# Editing a nanobody against a bacterial phosphoribosyltransferase domain-containing protein

The surface covered by this nanobody took in the ends of two helices, the loops that followed them and the beginnings of two strands. It offered a mixture of aliphatic side chains, charged groups and exposed backbone, and it belonged to a bacterial phosphoribosyltransferase domain-containing protein.

Target sequence: MEDFEVKCSGSKIYFKNREDAAHKLIEILPIEKMRLEDWTVVASSFGGFSIAKIIAKKLDAQFKILFTEKVLAPNNEECEIAIVTESEEVVIHEELARSFDLSLDFIYSKSKYVYESMILNKLSKFRSGERIKDIKDKNILLVDEGLNTGLTMMACIKTAINLGAKSVSVAIPILPNASIQTIESIADDLYYVESLDHFISINYYYNELEEVTFEDIKNIKDK

Starting nanobody: QLQLVESGGGLVQAGGSMRLSCAASGTLTLKVMGWHRQAPGKQRELVARIIKDVTYYDDSVKGRFTISRDNTKNTVYLQMNSLKVEDTAVYYCAAVVGKGLGSPDDVDYWGQGTQVTVSS

Predicted structure:
Amino acid sequence: MEDFEVKCSGSKIYFKNREDAAHKLIEILPIEKMRLEDWTVVASSFGGFSIAKIIAKKLDAQFKILFTEKVLAPNNEECEIAIVTESEEVVIHEELARSFDLSLDFIYSKSKYVYESMILNKLSKFRSGERIKDIKDKNILLVDEGLNTGLTMMACIKTAINLGAKSVSVAIPILPNASIQTIESIADDLYYVESLDHFISINYYYNELEEVTFEDIKNIKDK
Amino acid sequence: QLQLVESGGGLVQAGGSMRLSCAASGTLTLKVMGWHRQAPGKQRELVARIIKDVTYYDDSVKGRFTISRDNTKNTVYLQMNSLKVEDTAVYYCAAVVGKGLGSPDDVDYWGQGTQVTVSS
């Protein structure tokens, strides 16, 4: 068993807040080239919403959000065994599913329940029941505030591909080094400000990272 | 340095089935493989594409055609079922090594094409 080295309260802060993260991403994005192309910026989470909106404004691009939900292990609300997206794309955490001895039938059945009970409600309240549109033949830039396992982002990439995107790129302020190859194996470009070998969690690297709720997203959209 | 060789085309009755194969020769890692088709007097259009295990189908073939890939052989297949006369076209294998998900302008390598003719 490897020894654990607990990193105390000296962890480096890379971003003041989401606005700071968005501006730092803009500094490394090929803004002038992208403004000459037909891009749509898509938030892959509530936490990424404001970052994606700032980037979309800089690009003079369309802005959208793609809804996802976690599928949790039985009797363990902290274990994400899958992610389901609003287009019913399901991405399974294979290792966790095997460790809980879960059948594919169970995982897909639970994913359908989660889709119907949570995602459809968001679609009704946010987009009058309609799934995300105008992805076909567009260059898609998926944006989040950071990655942990990357499962949500993989689900969003696969959804954009399934919806007929022309290309799919990812912009993330900070992520684990271990996730880079996985994302790059399917996405066209991956843009990031920081990548770390020893990744703790996203919130350690932001000075301010307040929880963003569905109601927060609705209030921002309505302005 | 990369060649795409299609096989499996020909004449088939409406309602019938046909399987196309496309083998890639060379050592390049291919990100996207797919099938396009060009009917007489029309532009070449994307039929289906595959990236790892993620697929996309044109609406006109969804539910009837299935794309699959054997990465060990660098070969892509198109299973075409319930064929219609309007499926008549030259079918081209396509591969992308660079950026893009296989729109015609993004394709880096094309096969020579194989004729599929669906008779009523």

Residues are numbered sequentially along each chain, not by an antibody scheme. All structures and effects on binding described here were computed rather than measured.

At the start, the nanobody's second binding loop, CDR2, lay against the target between Lys158 and Ala165. CDR3 covered target Ala165 to Ser167 and the acidic pair Asp188 and Asp189, while Lys31 in CDR1 formed a salt bridge with target Asp188. Each trial was built on and compared with the best design so far, called the reference.

1. Arg49 in CDR2 was changed to Trp. The arginine had hydrogen-bonded to the backbone of target Ile161 and Ala165. Predicted affinity decreased sharply, and the starting design remained the reference. The variant could not be placed reliably on the target. Arginine can donate hydrogen bonds to several carbonyl oxygens at the end of a helix, which a rigid indole ring probably could not reproduce.

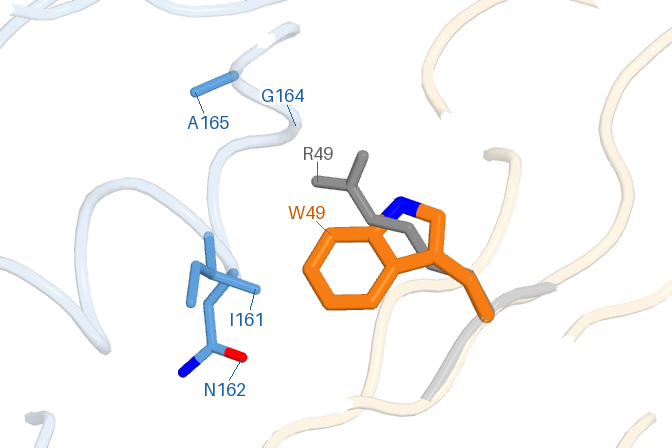
Arg49 to Trp, overlaid on the reference pose, with the old side chain in gray, the new one in orange and target Ile161, Asn162, Gly164 and Ala165 in blue. Here and below, any dashes link polar atoms that lie close in one sampled model; some don't hold up in repeat predictions, and the text doesn't count them.

2. The edit was Gly98 to Phe in CDR3, where the glycine had only grazed target Asp188. The predicted effect was strongly negative, so glycine stayed. No dependable binding arrangement emerged. So slight a contact does not explain the loss, but the loop may have needed glycine's backbone freedom or lacked room for a ring.

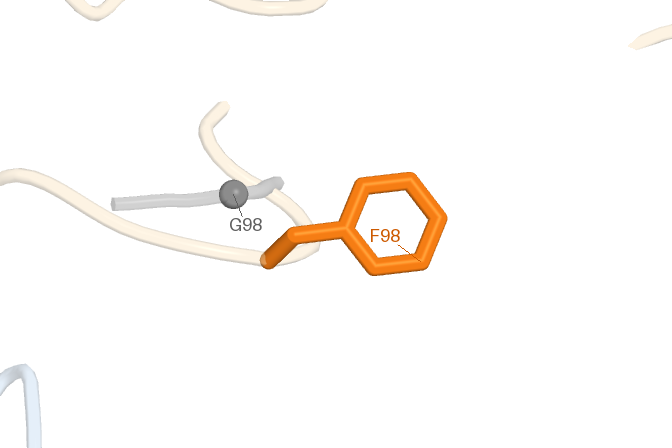
Gly98 to Phe, with no target residue near enough to be drawn.

3. Asp53 to Trp in CDR2 was combined with Leu101 to Tyr in CDR3. The aspartate had formed a salt bridge with target Lys158. The leucine had rested against target Ala165, Lys166 and Ser167, its backbone hydrogen-bonded to that of Lys166. This variant was predicted to bind much more weakly and was set aside. Its position on the target was uncertain. A lost charge pair, crowding by the larger rings, or both could have been responsible.

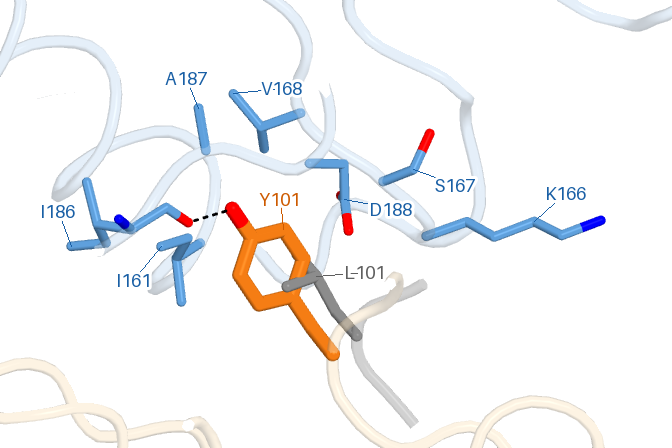
Leu101 to Tyr, among target residues including Ile161, Lys166, Ser167 and Asp188.

4. In CDR3, Asp106 to Gln replaced a residue that had made only marginal contact with target Lys166. Predicted affinity increased greatly, and the variant became the reference. Gln106 lay against Lys166 and hydrogen-bonded to its backbone. An acid might seem the natural partner for a lysine, but glutamine is longer and can donate a hydrogen bond, which probably let it engage backbone that aspartate could not use.

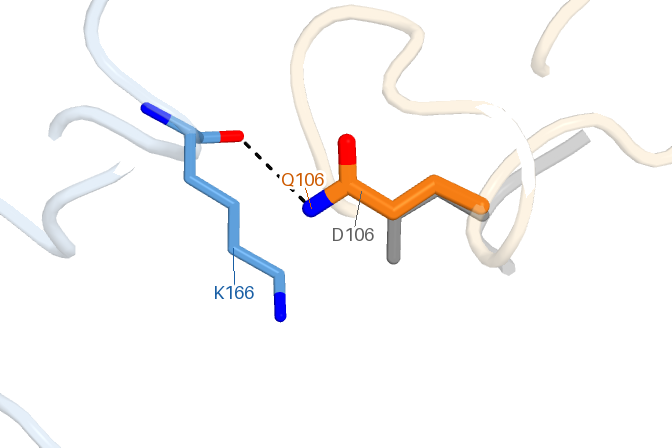
Asp106 to Gln, beside target Lys166.

5. Val96 to Asn and Gln106 to Ser were made together in CDR3. The valine had no lasting contact with the target, whereas the glutamine held target Lys166 through packing and a backbone hydrogen bond. The pair had a large negative predicted effect, and neither edit was kept. The modelled complex was too uncertain to show new contacts. Serine may have been too short to reach the backbone, or asparagine may have disturbed the base of the loop.

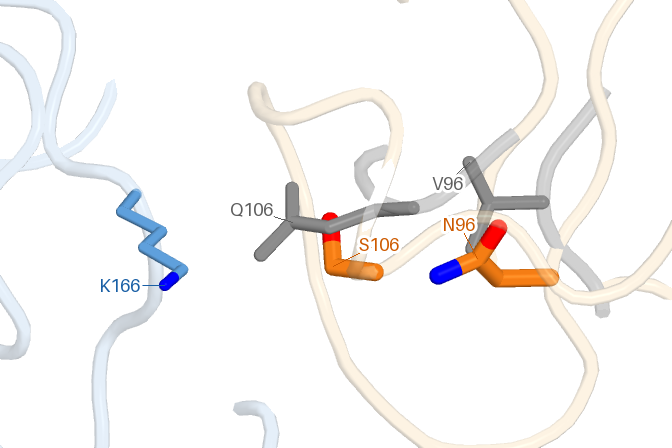
Gln106 to Ser and Val96 to Asn, with target Lys166.

6. Lys99 to Thr altered a CDR3 residue that had leaned on target Asp189 and formed a salt bridge with it. Much weaker binding was predicted, and the reference kept its lysine. Threonine touched target Asp188 instead, and the salt bridge was gone. A short, neutral side chain was apparently a poor substitute for a positive charge beside two adjacent acids.

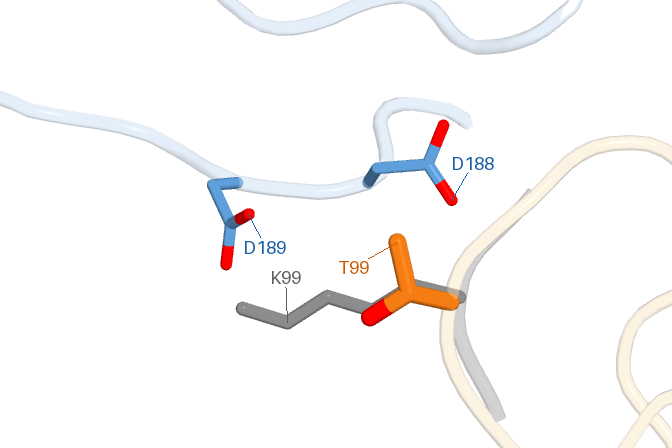
Lys99 to Thr, near target Asp188 and Asp189.

7. Leu101 in CDR3 was changed to Asp. In the reference, the leucine nestled against target Ile161, Ala165, Lys166 and Ser167 and shared a backbone hydrogen bond with Lys166. Predicted affinity decreased steeply, so the edit was dropped. No trustworthy pose was found. Aspartate would offer little nonpolar surface and would have to shed water to bury its charge, both likely penalties at this position.

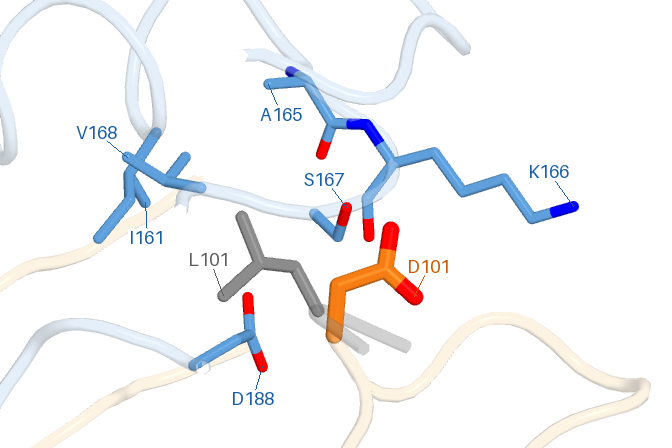
Leu101 to Asp, with target Ile161, Ala165, Lys166, Ser167, Val168 and Asp188.

8. Lys31 to Arg exchanged one positive residue for another in CDR1. In the current reference, the lysine merely brushed target Ile186, Ala187 and Asp188. The variant was predicted to bind more tightly and took over as the reference. Arg31 packed against Asp188, formed a salt bridge with it and hydrogen-bonded to the backbone of Ile186. Its broad guanidinium group probably allowed it to serve the acid and the backbone at once.

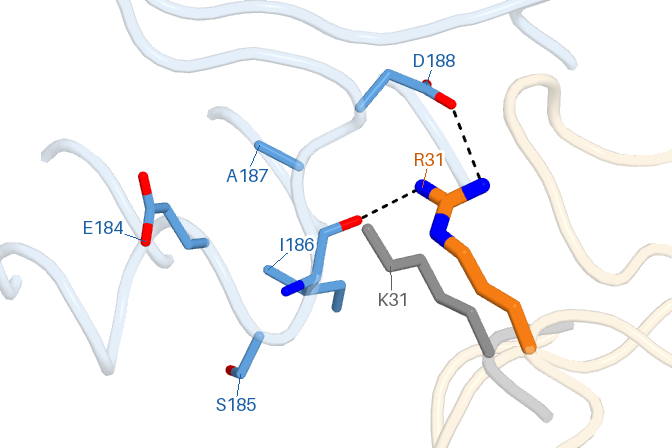
Lys31 to Arg, alongside the target stretch from Glu184 through Asp188.

9. Tyr56 to Leu in CDR2 was paired with Gln106 to Asp in CDR3. The tyrosine had covered target Leu163 and Gly164, and the glutamine had engaged target Lys166 and its backbone. The predicted effect was strongly negative, leaving the reference unchanged. The variant had no well-defined placement. Aspartate had already fared worse than glutamine at position 106, so the cost of losing the flat tyrosine ring could not be read from this pair.

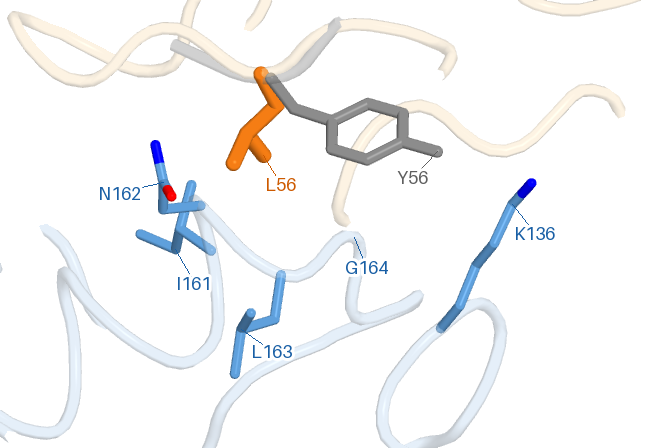
Tyr56 to Leu, overlaid on the reference pose, with target Lys136 and Ile161 through Gly164.

10. The edit was Ile51 to Leu in CDR2, where the isoleucine had contacted target Ile161 and Ile186. Predicted affinity was essentially unchanged, and isoleucine was retained. Leucine still met Ile186 but no longer met Ile161. The two isomers are similarly hydrophobic, which suggests that nonpolar bulk mattered more here than the exact branching.

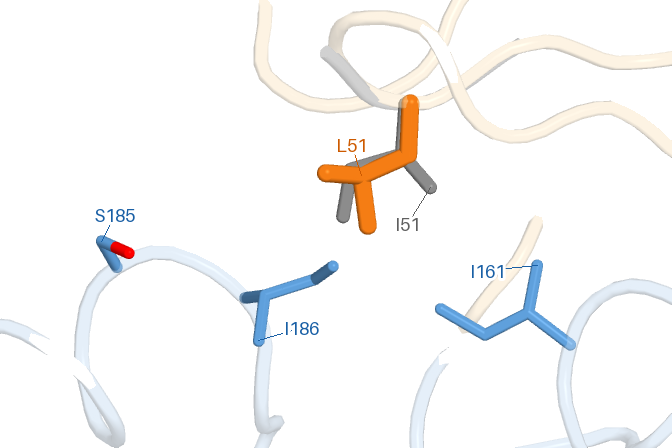
Ile51 to Leu, with target Ile161, Ser185 and Ile186.

11. Arg31 to Met in CDR1 accompanied Asp105 to Glu in CDR3. The arginine had bonded to target Asp188 and the Ile186 backbone, while the aspartate had formed a salt bridge with target Lys166. The variant was predicted to bind far more weakly, and both edits were discarded. Its contacts could not be assigned with confidence. Methionine lacks arginine's charge and hydrogen-bond donors, a plausible cause, though the longer glutamate may also have fitted poorly.

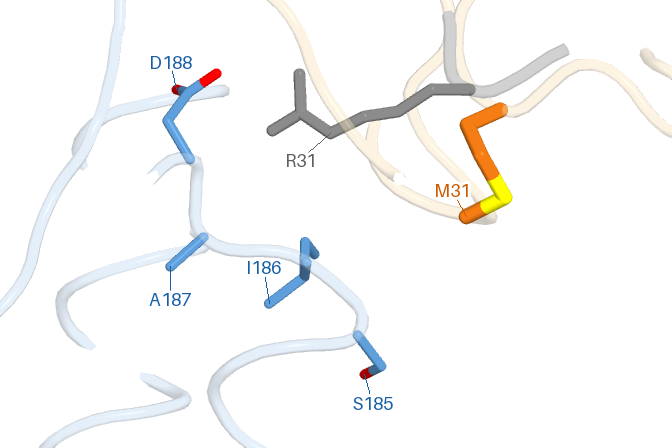
Arg31 to Met, overlaid on the reference pose, with target Ser185 through Asp188.

12. Leu28 to Ser changed a CDR1 residue that had no persistent contact with the target. The predicted effect was roughly neutral, and the reference stood. Serine also stayed clear of the target. Elsewhere, nanobody Lys52 gained a contact with target Ser185, without evident benefit. Position 28 probably tolerated the change because it lay outside the interface.

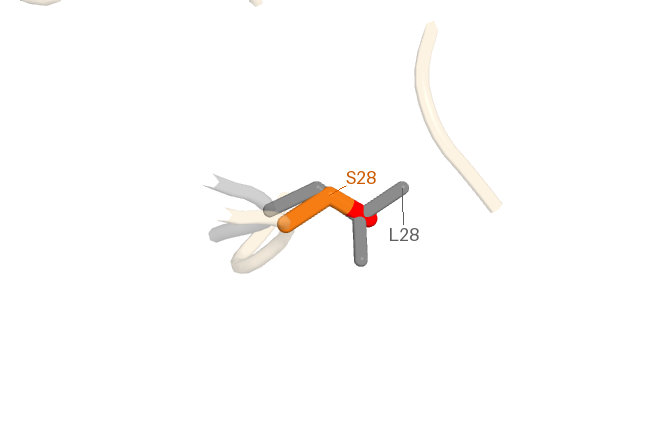
Leu28 to Ser, with no target residue within drawing distance.

13. Arg31 in CDR1 was changed to Val. The arginine had supplied a salt bridge to target Asp188 and a hydrogen bond to the backbone of target Ile186. A large decrease in predicted affinity followed, so arginine stayed. The variant settled into no reliable pose. Valine's short, nonpolar side chain can make neither bond. Taken with the lysine and methionine variants, this suggested a preference for a long, positive side chain.

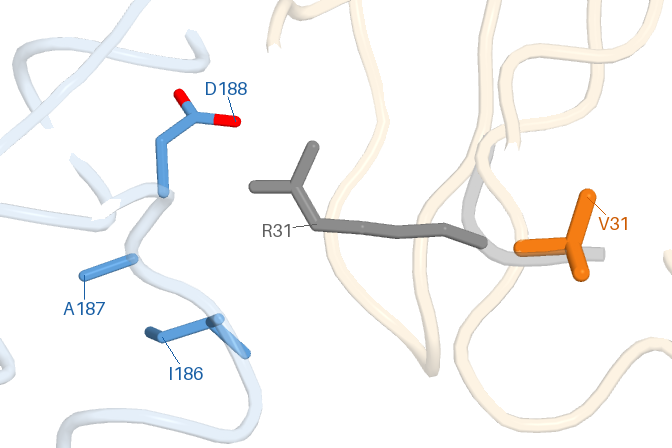
Arg31 to Val, near target Ile186, Ala187 and Asp188.

14. In CDR3, Ser103 to Asp replaced a small residue that had sat against target Lys166. The predicted effect was markedly negative, and the edit was not carried forward. The new carboxylate lay close to target Asp137, and the contact with Lys166 was lost. Repulsion between the acids probably outweighed any attraction to the lysine, a reminder to check all the neighbors of a new charge.

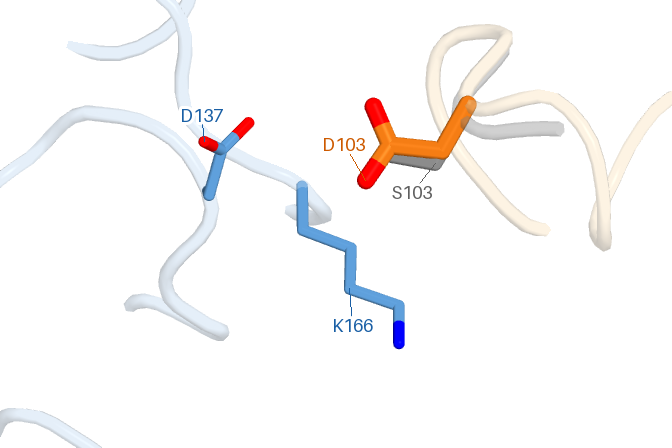
Ser103 to Asp, with target Asp137 and Lys166.

15. Leu30 to Pro in CDR1 was combined with Lys52 to Leu in CDR2. Leu30 had made no stable contact with the target, and Lys52 had hydrogen-bonded to target Ser185. Predicted affinity increased, and both edits entered the reference. Pro30 likewise made no lasting contact, while Leu52 gave up the hydrogen bond and rested on target Ile186. The added hydrophobic packing may have helped, as may a stiffening of CDR1 by proline, but neither edit was tested alone.

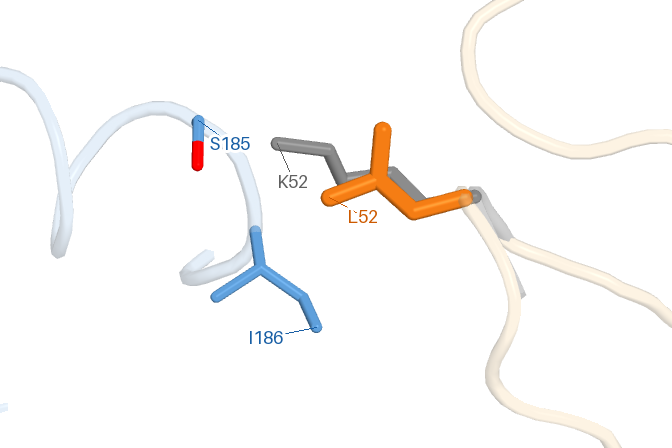
Lys52 to Leu, beside target Ser185 and Ile186.

The best design overall came from trial 15 and carried Leu30 to Pro, Lys31 to Arg, Lys52 to Leu and Asp106 to Gln. Its interface was modelled with confidence, and it was predicted to bind much more tightly than the starting nanobody.

Final nanobody: QLQLVESGGGLVQAGGSMRLSCAASGTLTPRVMGWHRQAPGKQRELVARIILDVTYYDDSVKGRFTISRDNTKNTVYLQMNSLKVEDTAVYYCAAVVGKGLGSPDQVDYWGQGTQVTVSS

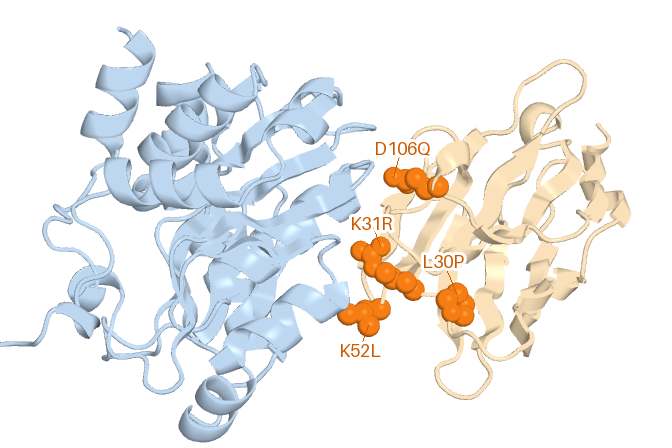
The whole final complex, with the target in pale blue, the nanobody in pale orange and the side chains that differ from the start as orange spheres.

The predictions favored a binder that met the target's acidic pair with long, positive side chains: Arg31 for target Asp188 and Lys99 for target Asp189. They also favored hydrogen-bond donors able to reach exposed target backbone, with Arg49 at Ile161 and Ala165, Arg31 at Ile186, and Gln106 at Lys166. Nanobody Ser103 and Asp105 completed the contacts around that lysine.

Nonpolar packing in the favored design came from Leu101 in CDR3 and from Ile51, Leu52, Val54 and Tyr56 in CDR2, spread over target Ile161, Leu163, Ala165 and Ile186. Leucine served about as well at position 51, while the separate contributions of positions 52, 54 and 56 remained untested. The predictions argued against aspartate at binder positions 101, 103 and 106, short neutral residues at 31 and 99, and bulky rings in place of Arg49 or Gly98.